An antibody Fv against Paenibacillus exosporium protein C

A proline in a surface loop is the landmark of this site on exosporium protein C from Paenibacillus. Its rigid ring has no backbone hydrogen to donate, and offers a partner a compact nonpolar surface instead. The binder is an antibody Fv, with heavy chain (HC) and light chain (LC) residues numbered sequentially along each chain. All structures and outcomes here come from computation, not from experiment.

Target sequence: MVVNLLAATSSIPSRTAGGILPISVPITPQVAVLASANLTLPMDSPLDNRVELNATIGIAAIQNIPQVIFRLYRDGTPIFSSRQGLQNAAEQFYVIRLITADFNVPPGAHIYSLSVEVTGQNQPAAVAGPITLSALAFGPVSN

Starting design: VH: QVQLKESGPGLVAPSQSLSITCTVSGFSLTDFTVNWVRQPPGKGLEWLGMINMEGDTAYNSALKSRLSISKDNSKSQVFLKMNSLHTDDTARYYCARGNLNDLAYWGQGTTLTVSS VL: DIQMTQSPASLSASVGETVTITCRASGNIDKQLAWYQQKQGKSPQLLVYYVDNLADGVPSRFSGSGSGTQYSLKINSLQPEDFGSYYCQHNYVVPYTFGGGTKLEIK

Computed backbone of the complex, before any changes:
Amino acid sequence: MVVNLLAATSSIPSRTAGGILPISVPITPQVAVLASANLTLPMDSPLDNRVELNATIGIAAIQNIPQVIFRLYRDGTPIFSSRQGLQNAAEQFYVIRLITADFNVPPGAHIYSLSVEVTGQNQPAAVAGPITLSALAFGPVSN
Amino acid sequence: QVQLKESGPGLVAPSQSLSITCTVSGFSLTDFTVNWVRQPPGKGLEWLGMINMEGDTAYNSALKSRLSISKDNSKSQVFLKMNSLHTDDTARYYCARGNLNDLAYWGQGTTLTVSS
Amino acid sequence: DIQMTQSPASLSASVGETVTITCRASGNIDKQLAWYQQKQGKSPQLLVYYVDNLADGVPSRFSGSGSGTQYSLKINSLQPEDFGSYYCQHNYVVPYTFGGGTKLEIK
Repeated sequence: MVVNLLAATSSIPSRTAGGILPISVPITPQVAVLASANLTLPMDSPLDNRVELNATIGIAAIQNIPQVIFRLYRDGTPIFSSRQGLQNAAEQFYVIRLITADFNVPPGAHIYSLSVEVTGQNQPAAVAGPITLSALAFGPVSN
Repeated sequence: QVQLKESGPGLVAPSQSLSITCTVSGFSLTDFTVNWVRQPPGKGLEWLGMINMEGDTAYNSALKSRLSISKDNSKSQVFLKMNSLHTDDTARYYCARGNLNDLAYWGQGTTLTVSS
Repeated sequence: DIQMTQSPASLSASVGETVTITCRASGNIDKQLAWYQQKQGKSPQLLVYYVDNLADGVPSRFSGSGSGTQYSLKINSLQPEDFGSYYCQHNYVVPYTFGGGTKLEIK
């Protein structure tokens, strides 16, 4: 299948493990926003399109066995979520990858965002990097 | 079409309890957080609390001992309960659908008067 | 708790003028700030989220800016429908407090 690349964007708050001051993961229902990326689809974009999303998050269990929820949003509306259990001690540090697609995105300006939250009391986790978020928009070849 | 509608008792005596219902349509309570906000007459907005997709709650610390938020996903209803009412609780009460960073959809609000 | 100090509390301006409303946080809110408009007798409406993103249907004469603890809403070329009250809100840490509001009145 032949497609056109309509637009692309990325946000890279951190490229390395430990490259940022650690972000304490808040307890649900509070979330921490890790990254946001602006994506502008050309005004002539076909509505039969997809936006492929990729995120990389370096996260650590601080104590106990936290379960964290990652979410992706288009313009603030939730479009994807995942849950990840973490162990402390020798397996403390994780690199989490989120891969998904968003479909039929209207032309014009959009913001994609990434958040994290932890479930349960006394289950601290922290994001220390890397943090990346990218979006690639594809549409059918027009006649 | 996203809609939220508040309904409540209108007038309540001091020391009694408030119960307000937010009925939503156009979205599922399993997909979005709902917030409660109030506005005393002629004054600003005060955030009261929220309930997320999974039913987890957070409250304004100044009111936490008197507030309870719950929901019934199957009825598309969110409930605000406030105990030990005082005349300072007189306000317009709103429910609003929360997104990541904002309150994009608001109900019309319902007025509560706390008076002897 | 993080408090939002909004200024000015009231502002008079004429149609066509440009105005700026400011909001200061008592602690870091990491750009998690929104602006709302409330017309007399109506519910609040979202104008700007995440500092500088316009909500759907909001005219481009509105713009937000800021970082750290200092944030602003700018309204270029005021229109008659822009008069009313404006509120900022952070959603960084519970409680998600509002600013005290700015009443924008026609001169």

At the start, that proline, target P29, is surrounded by HC M50, N52, D56 and A58. HC E54 forms a salt bridge with target R71, HC L100 lies against target V33, Y73 and G76, and the light chain reaches target Q30, V33, S36 and I111. Each trial alters the working design, the best so far, and is judged against it.

Trial 1 changes R to F at HC position 97, and this form of the binder is predicted to grip the target far less tightly. The arginine, at the base of CDR-H3, only grazes target T77, yet with phenylalanine the complex cannot be placed reliably. So faint a contact does not explain the loss; the arginine may instead support the shape of its own loop. HC R97 stays.

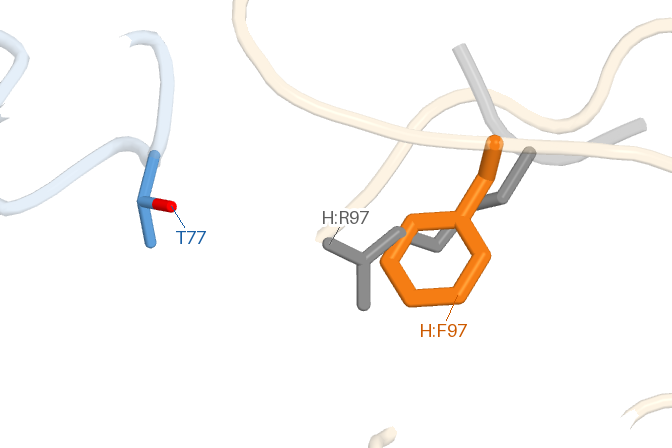
R to F at HC position 97 beside target T77, with the old side chain gray, the new one orange and the target blue. These views use one predicted model apiece and draw its polar contacts as dashes; the text counts only contacts that most of the models share.

If we change D to Y at HC position 56, as trial 2 does, we see tighter predicted binding. The aspartate in CDR-H2 rests against target T28 and P29, and tyrosine keeps both contacts while reaching target T119. An aromatic ring probably suits the nonpolar proline better than a carboxylate does. HC Y56 enters the working design.

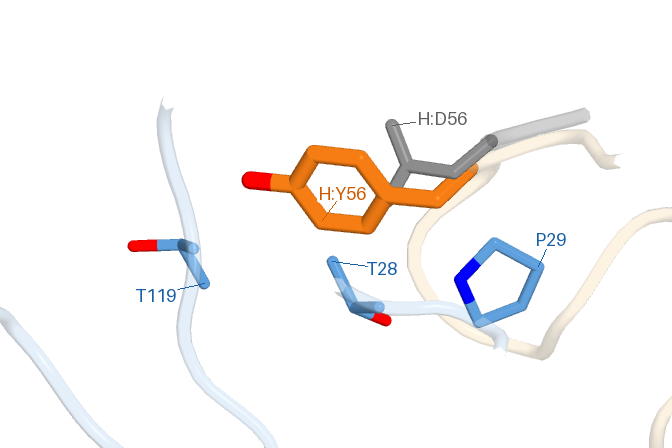
D to Y at HC position 56, with target T28, P29 and T119.

For trial 3, D to E at HC position 31, the verdict is that predicted affinity is retained. Either acid in this CDR-H1 position merely brushes target P78, so the extra length finds no new partner. The change is not kept.

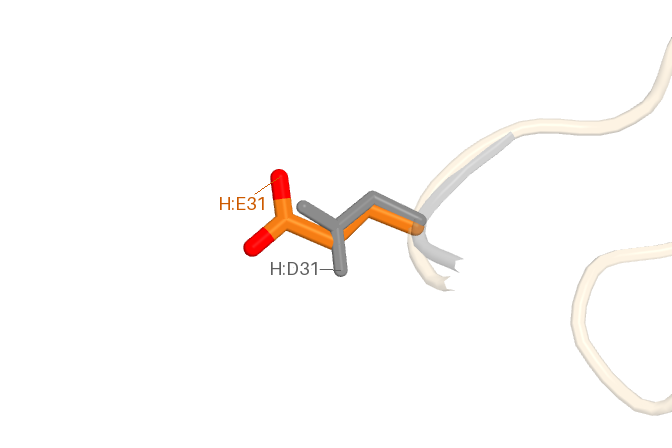
D to E at HC position 31, with no target residue near enough to draw.

Trial 4, V to I at LC position 93, is worth a look because it hardly moves predicted binding. Both branched side chains lie against target Q30 from CDR-L3, and the added carbon appears to contribute little. Valine remains.

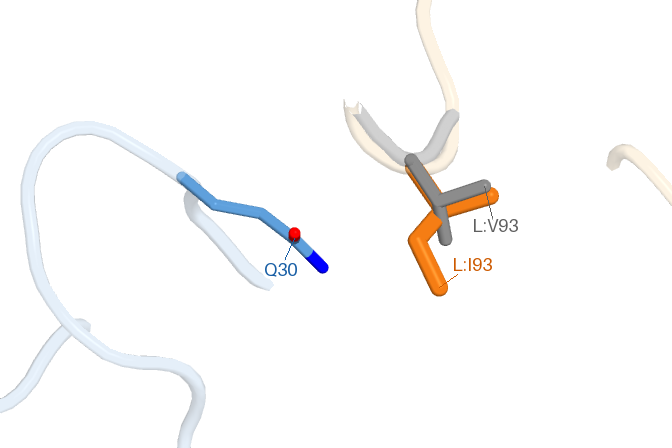
V to I at LC position 93, with target Q30.

Trial 5 modifies the binder through T to M at HC position 57, and its computed affinity holds steady. Although its neighbours on both sides press on target P29, this residue only skims the proline, whether short and polar or long and nonpolar. The working design keeps threonine.

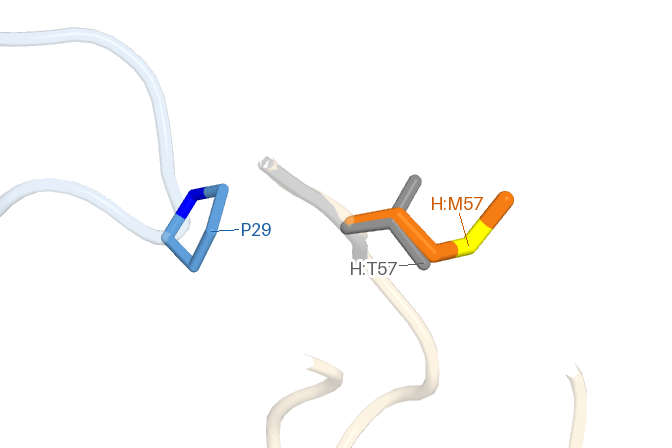
T to M at HC position 57, with target P29.

Introducing A to Y at HC position 58 in trial 6 sharply decreases predicted affinity. Alanine sits directly against target P29, and the tyrosine variant has no dependable bound arrangement. The likely cause is crowding: the ring that helps at HC position 56 may not fit where a methyl group already meets the proline. Alanine is retained.

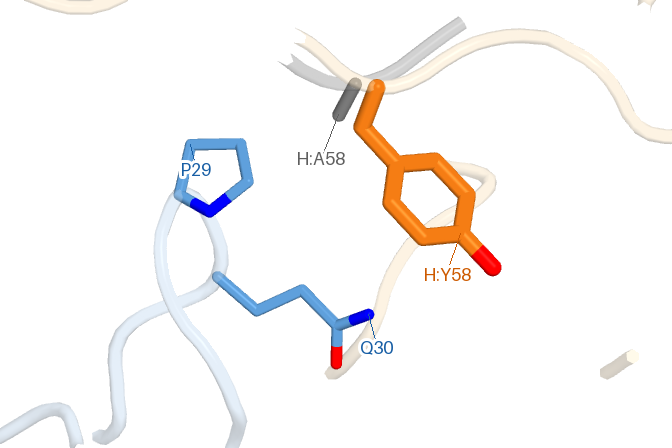
A to Y at HC position 58, with target P29 and Q30.

Trial 7 changes Y to F at LC position 92, and this form is expected to grip the target about as tightly. The tyrosine lightly touches target Q30 and V31, while phenylalanine hydrogen bonds to Q30 through its backbone. Losing the hydroxyl and gaining that bond bring no net benefit, and the change is set aside.

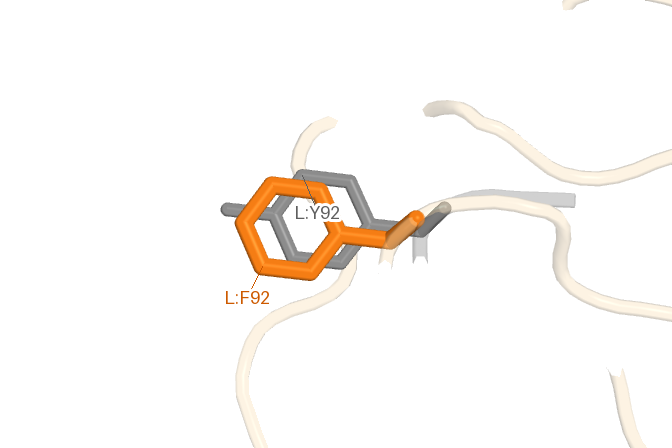
Y to F at LC position 92, with no target residue close enough to show.

If we change L to Y at HC position 100, as in trial 8, the modelled binding becomes far looser. This CDR-H3 leucine nestles against target V33, Y73 and G76, and its backbone hydrogen bonds to that of G76. With tyrosine, no trustworthy pose emerges. A longer, rigid side chain with a polar tip probably fits the patch poorly and may displace the backbone bond too. Leucine stays.

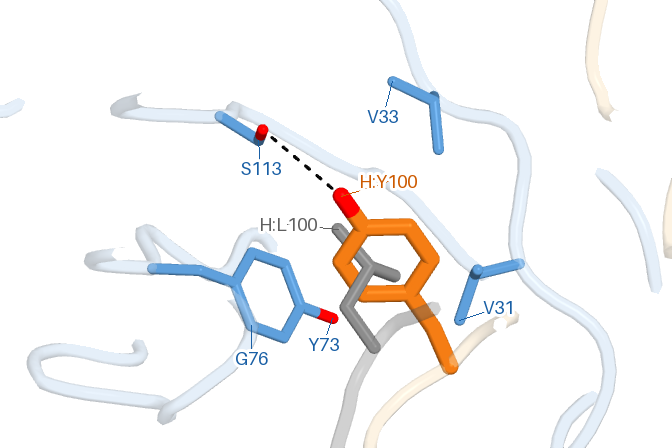
L to Y at HC position 100, with target V31, V33, Y73, G76 and S113.

For trial 9, Y to H at LC position 92, computed affinity remains about level with the working design. Histidine keeps a glancing contact with target Q30 and loses the one with V31. Three different rings thus perform alike, suggesting that little depends on their differences at this stage. Tyrosine is kept.

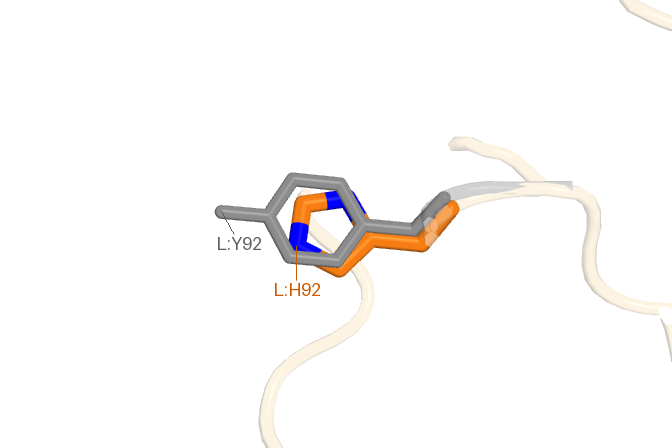
Y to H at LC position 92, with no target residue within drawing range.

Trial 10, D to A at HC position 102, is worth a look because it improves predicted binding. The CDR-H3 aspartate lies just within reach of target D75, whereas alanine makes no lasting contact with the target. The gain plausibly comes from removing a negative charge near another one, since relieving repulsion can help without adding a contact. HC A102 joins HC Y56 in the working design.

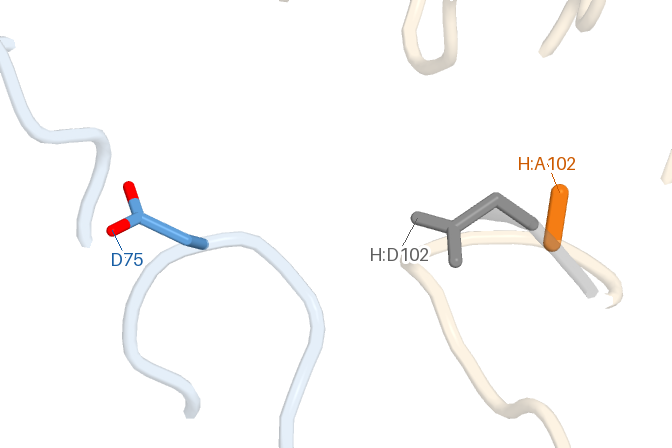
D to A at HC position 102, with target D75.

Trial 11 alters the binder through V to A at LC position 94, and its predicted affinity falls. The valine's backbone hydrogen bonds to target Q30. Alanine scarcely reaches that residue, and neighbouring LC V93 loses its contact with Q30 as well. Because alanine has the same backbone groups, the valine side chain probably serves to hold the loop in position. The change is dropped.

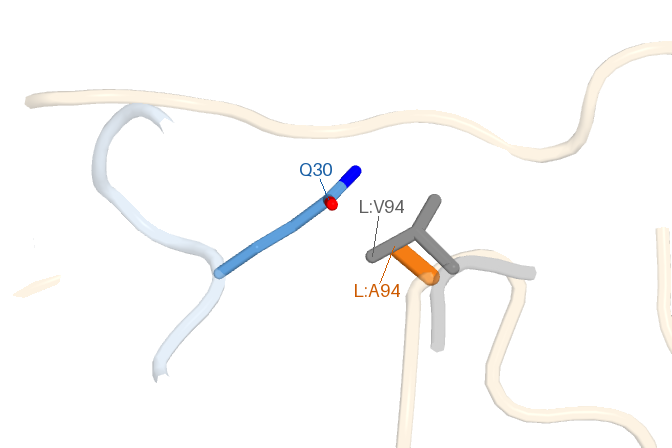
V to A at LC position 94, with target Q30.

Introducing N to F at HC position 101 in trial 12 leaves modelled affinity essentially unchanged. In the working design, the asparagine rests on target G76, shares a backbone hydrogen bond with it, and also bonds to target T77. Phenylalanine instead lies against target D75, G76 and I111, while LC Y49 loses its packing against D75. The new contacts seem only to offset those given up, and asparagine stays.

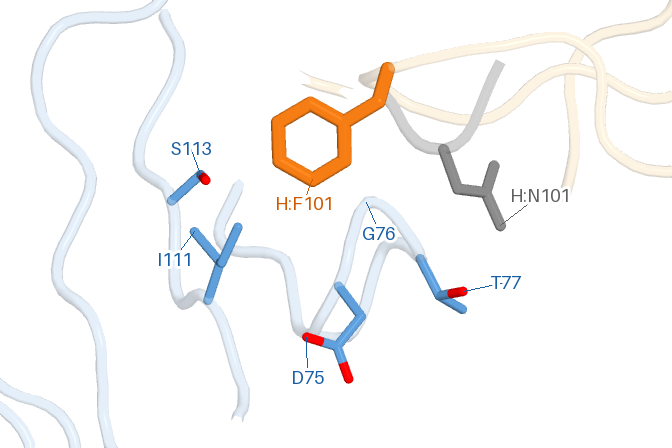
N to F at HC position 101, with target D75, G76, T77, I111 and S113.

Trial 13 changes Y to P at LC position 49, and this form is predicted to hold the target less tightly. Though a framework residue, the tyrosine leans on target D75 and hydrogen bonds to its backbone. Proline has no sustained contact with the target. Those losses probably account for the result, although proline may also strain the framework strand. Tyrosine remains.

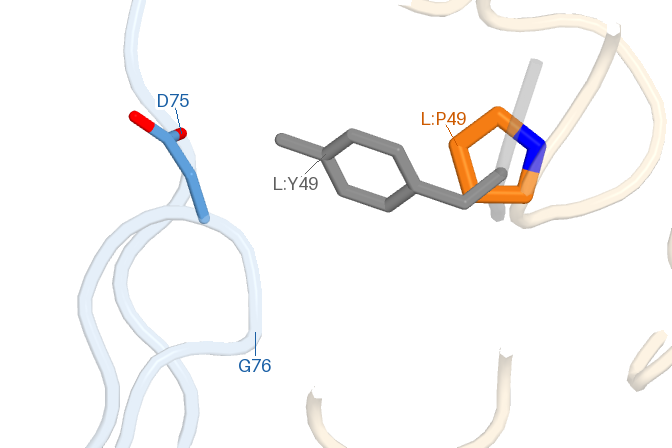
Y to P at LC position 49, with target D75 and G76.

If we change N to Y at HC position 52, as trial 14 does, we see much looser predicted binding. The asparagine hydrogen bonds to target T28 and sits against P29, while the variant cannot be positioned with confidence. As at HC position 58, a large ring probably overfills a close fit beside the proline. The working design keeps asparagine.

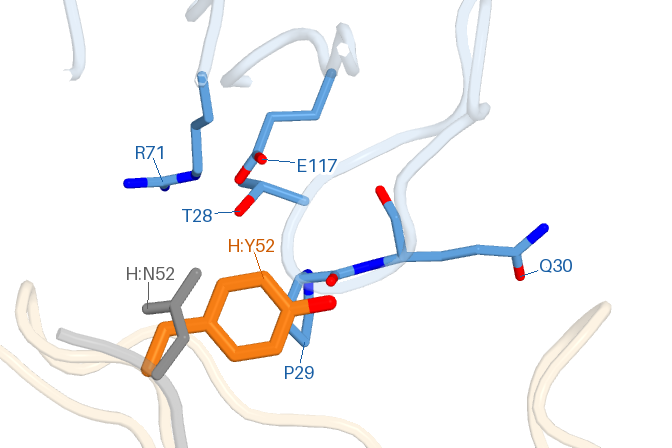
N to Y at HC position 52, with the variant laid onto the earlier design's pose near target T28, P29, Q30, R71 and E117.

For trial 15, D to N at LC position 30, predicted affinity improves over the working design. The CDR-L1 aspartate has no stable partner on the target, but asparagine hydrogen bonds to the backbone of target V33, plausibly because an amide can donate a hydrogen where a carboxylate cannot.

The interface also shifts. LC Q32 gains a bond to the backbone of target V31 and packing against target A32, and HC M50 meets target Q30. Packing is lost between HC M53 and target P78, HC Y56 and target T119, and HC L100 and target G76. The benefit may therefore extend beyond the one new bond. LC N30 is carried forward.

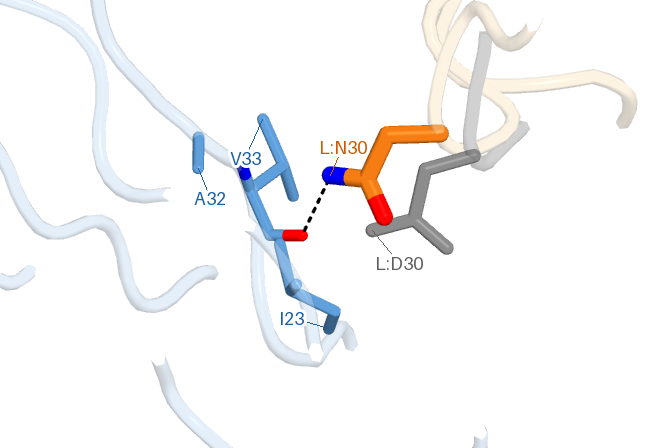
D to N at LC position 30, with the old binder laid onto the new pose near target I23, A32 and V33.

The best design overall combines D to Y at HC position 56, D to A at HC position 102 and D to N at LC position 30. It is predicted to bind far better than the start, and its interface is modelled with confidence.

Final design: VH: QVQLKESGPGLVAPSQSLSITCTVSGFSLTDFTVNWVRQPPGKGLEWLGMINMEGYTAYNSALKSRLSISKDNSKSQVFLKMNSLHTDDTARYYCARGNLNALAYWGQGTTLTVSS VL: DIQMTQSPASLSASVGETVTITCRASGNINKQLAWYQQKQGKSPQLLVYYVDNLADGVPSRFSGSGSGTQYSLKINSLQPEDFGSYYCQHNYVVPYTFGGGTKLEIK

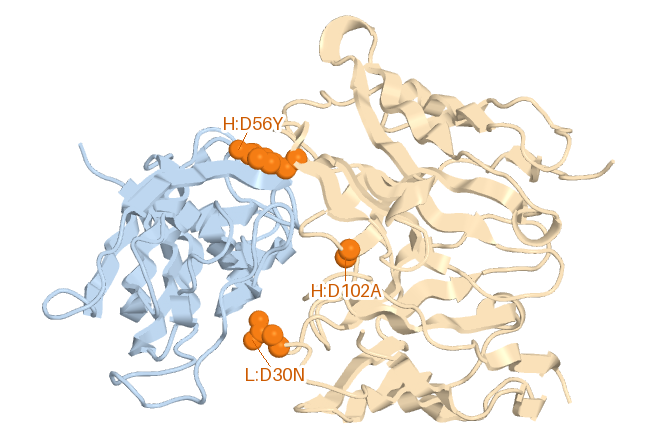
The whole final complex, with the target pale blue, the binder pale orange and the side chains that differ from the start as orange spheres.

The predictions favor a close fit around target P29: an aromatic ring at HC position 56, with compact residues at HC positions 52 and 58. They also favor leucine at HC position 100, against target V33 and Y73 and bonded through its backbone to G76. On the light chain, they favor an amide at position 30 to meet the backbone of target V33, and valine at position 94 beside target Q30.

Charge appears to be a local matter. Every gain replaces an aspartate, and a small neutral residue is preferred at HC position 102 near target D75, yet the untested salt bridge from HC E54 to target R71 persists. The changes tried at HC positions 31, 57 and 101 and LC positions 92 and 93 make little difference. The predictions advise against tyrosine at HC positions 52, 58 and 100, alanine at LC position 94, proline in place of LC Y49, and phenylalanine in place of HC R97, however little that arginine touches the target.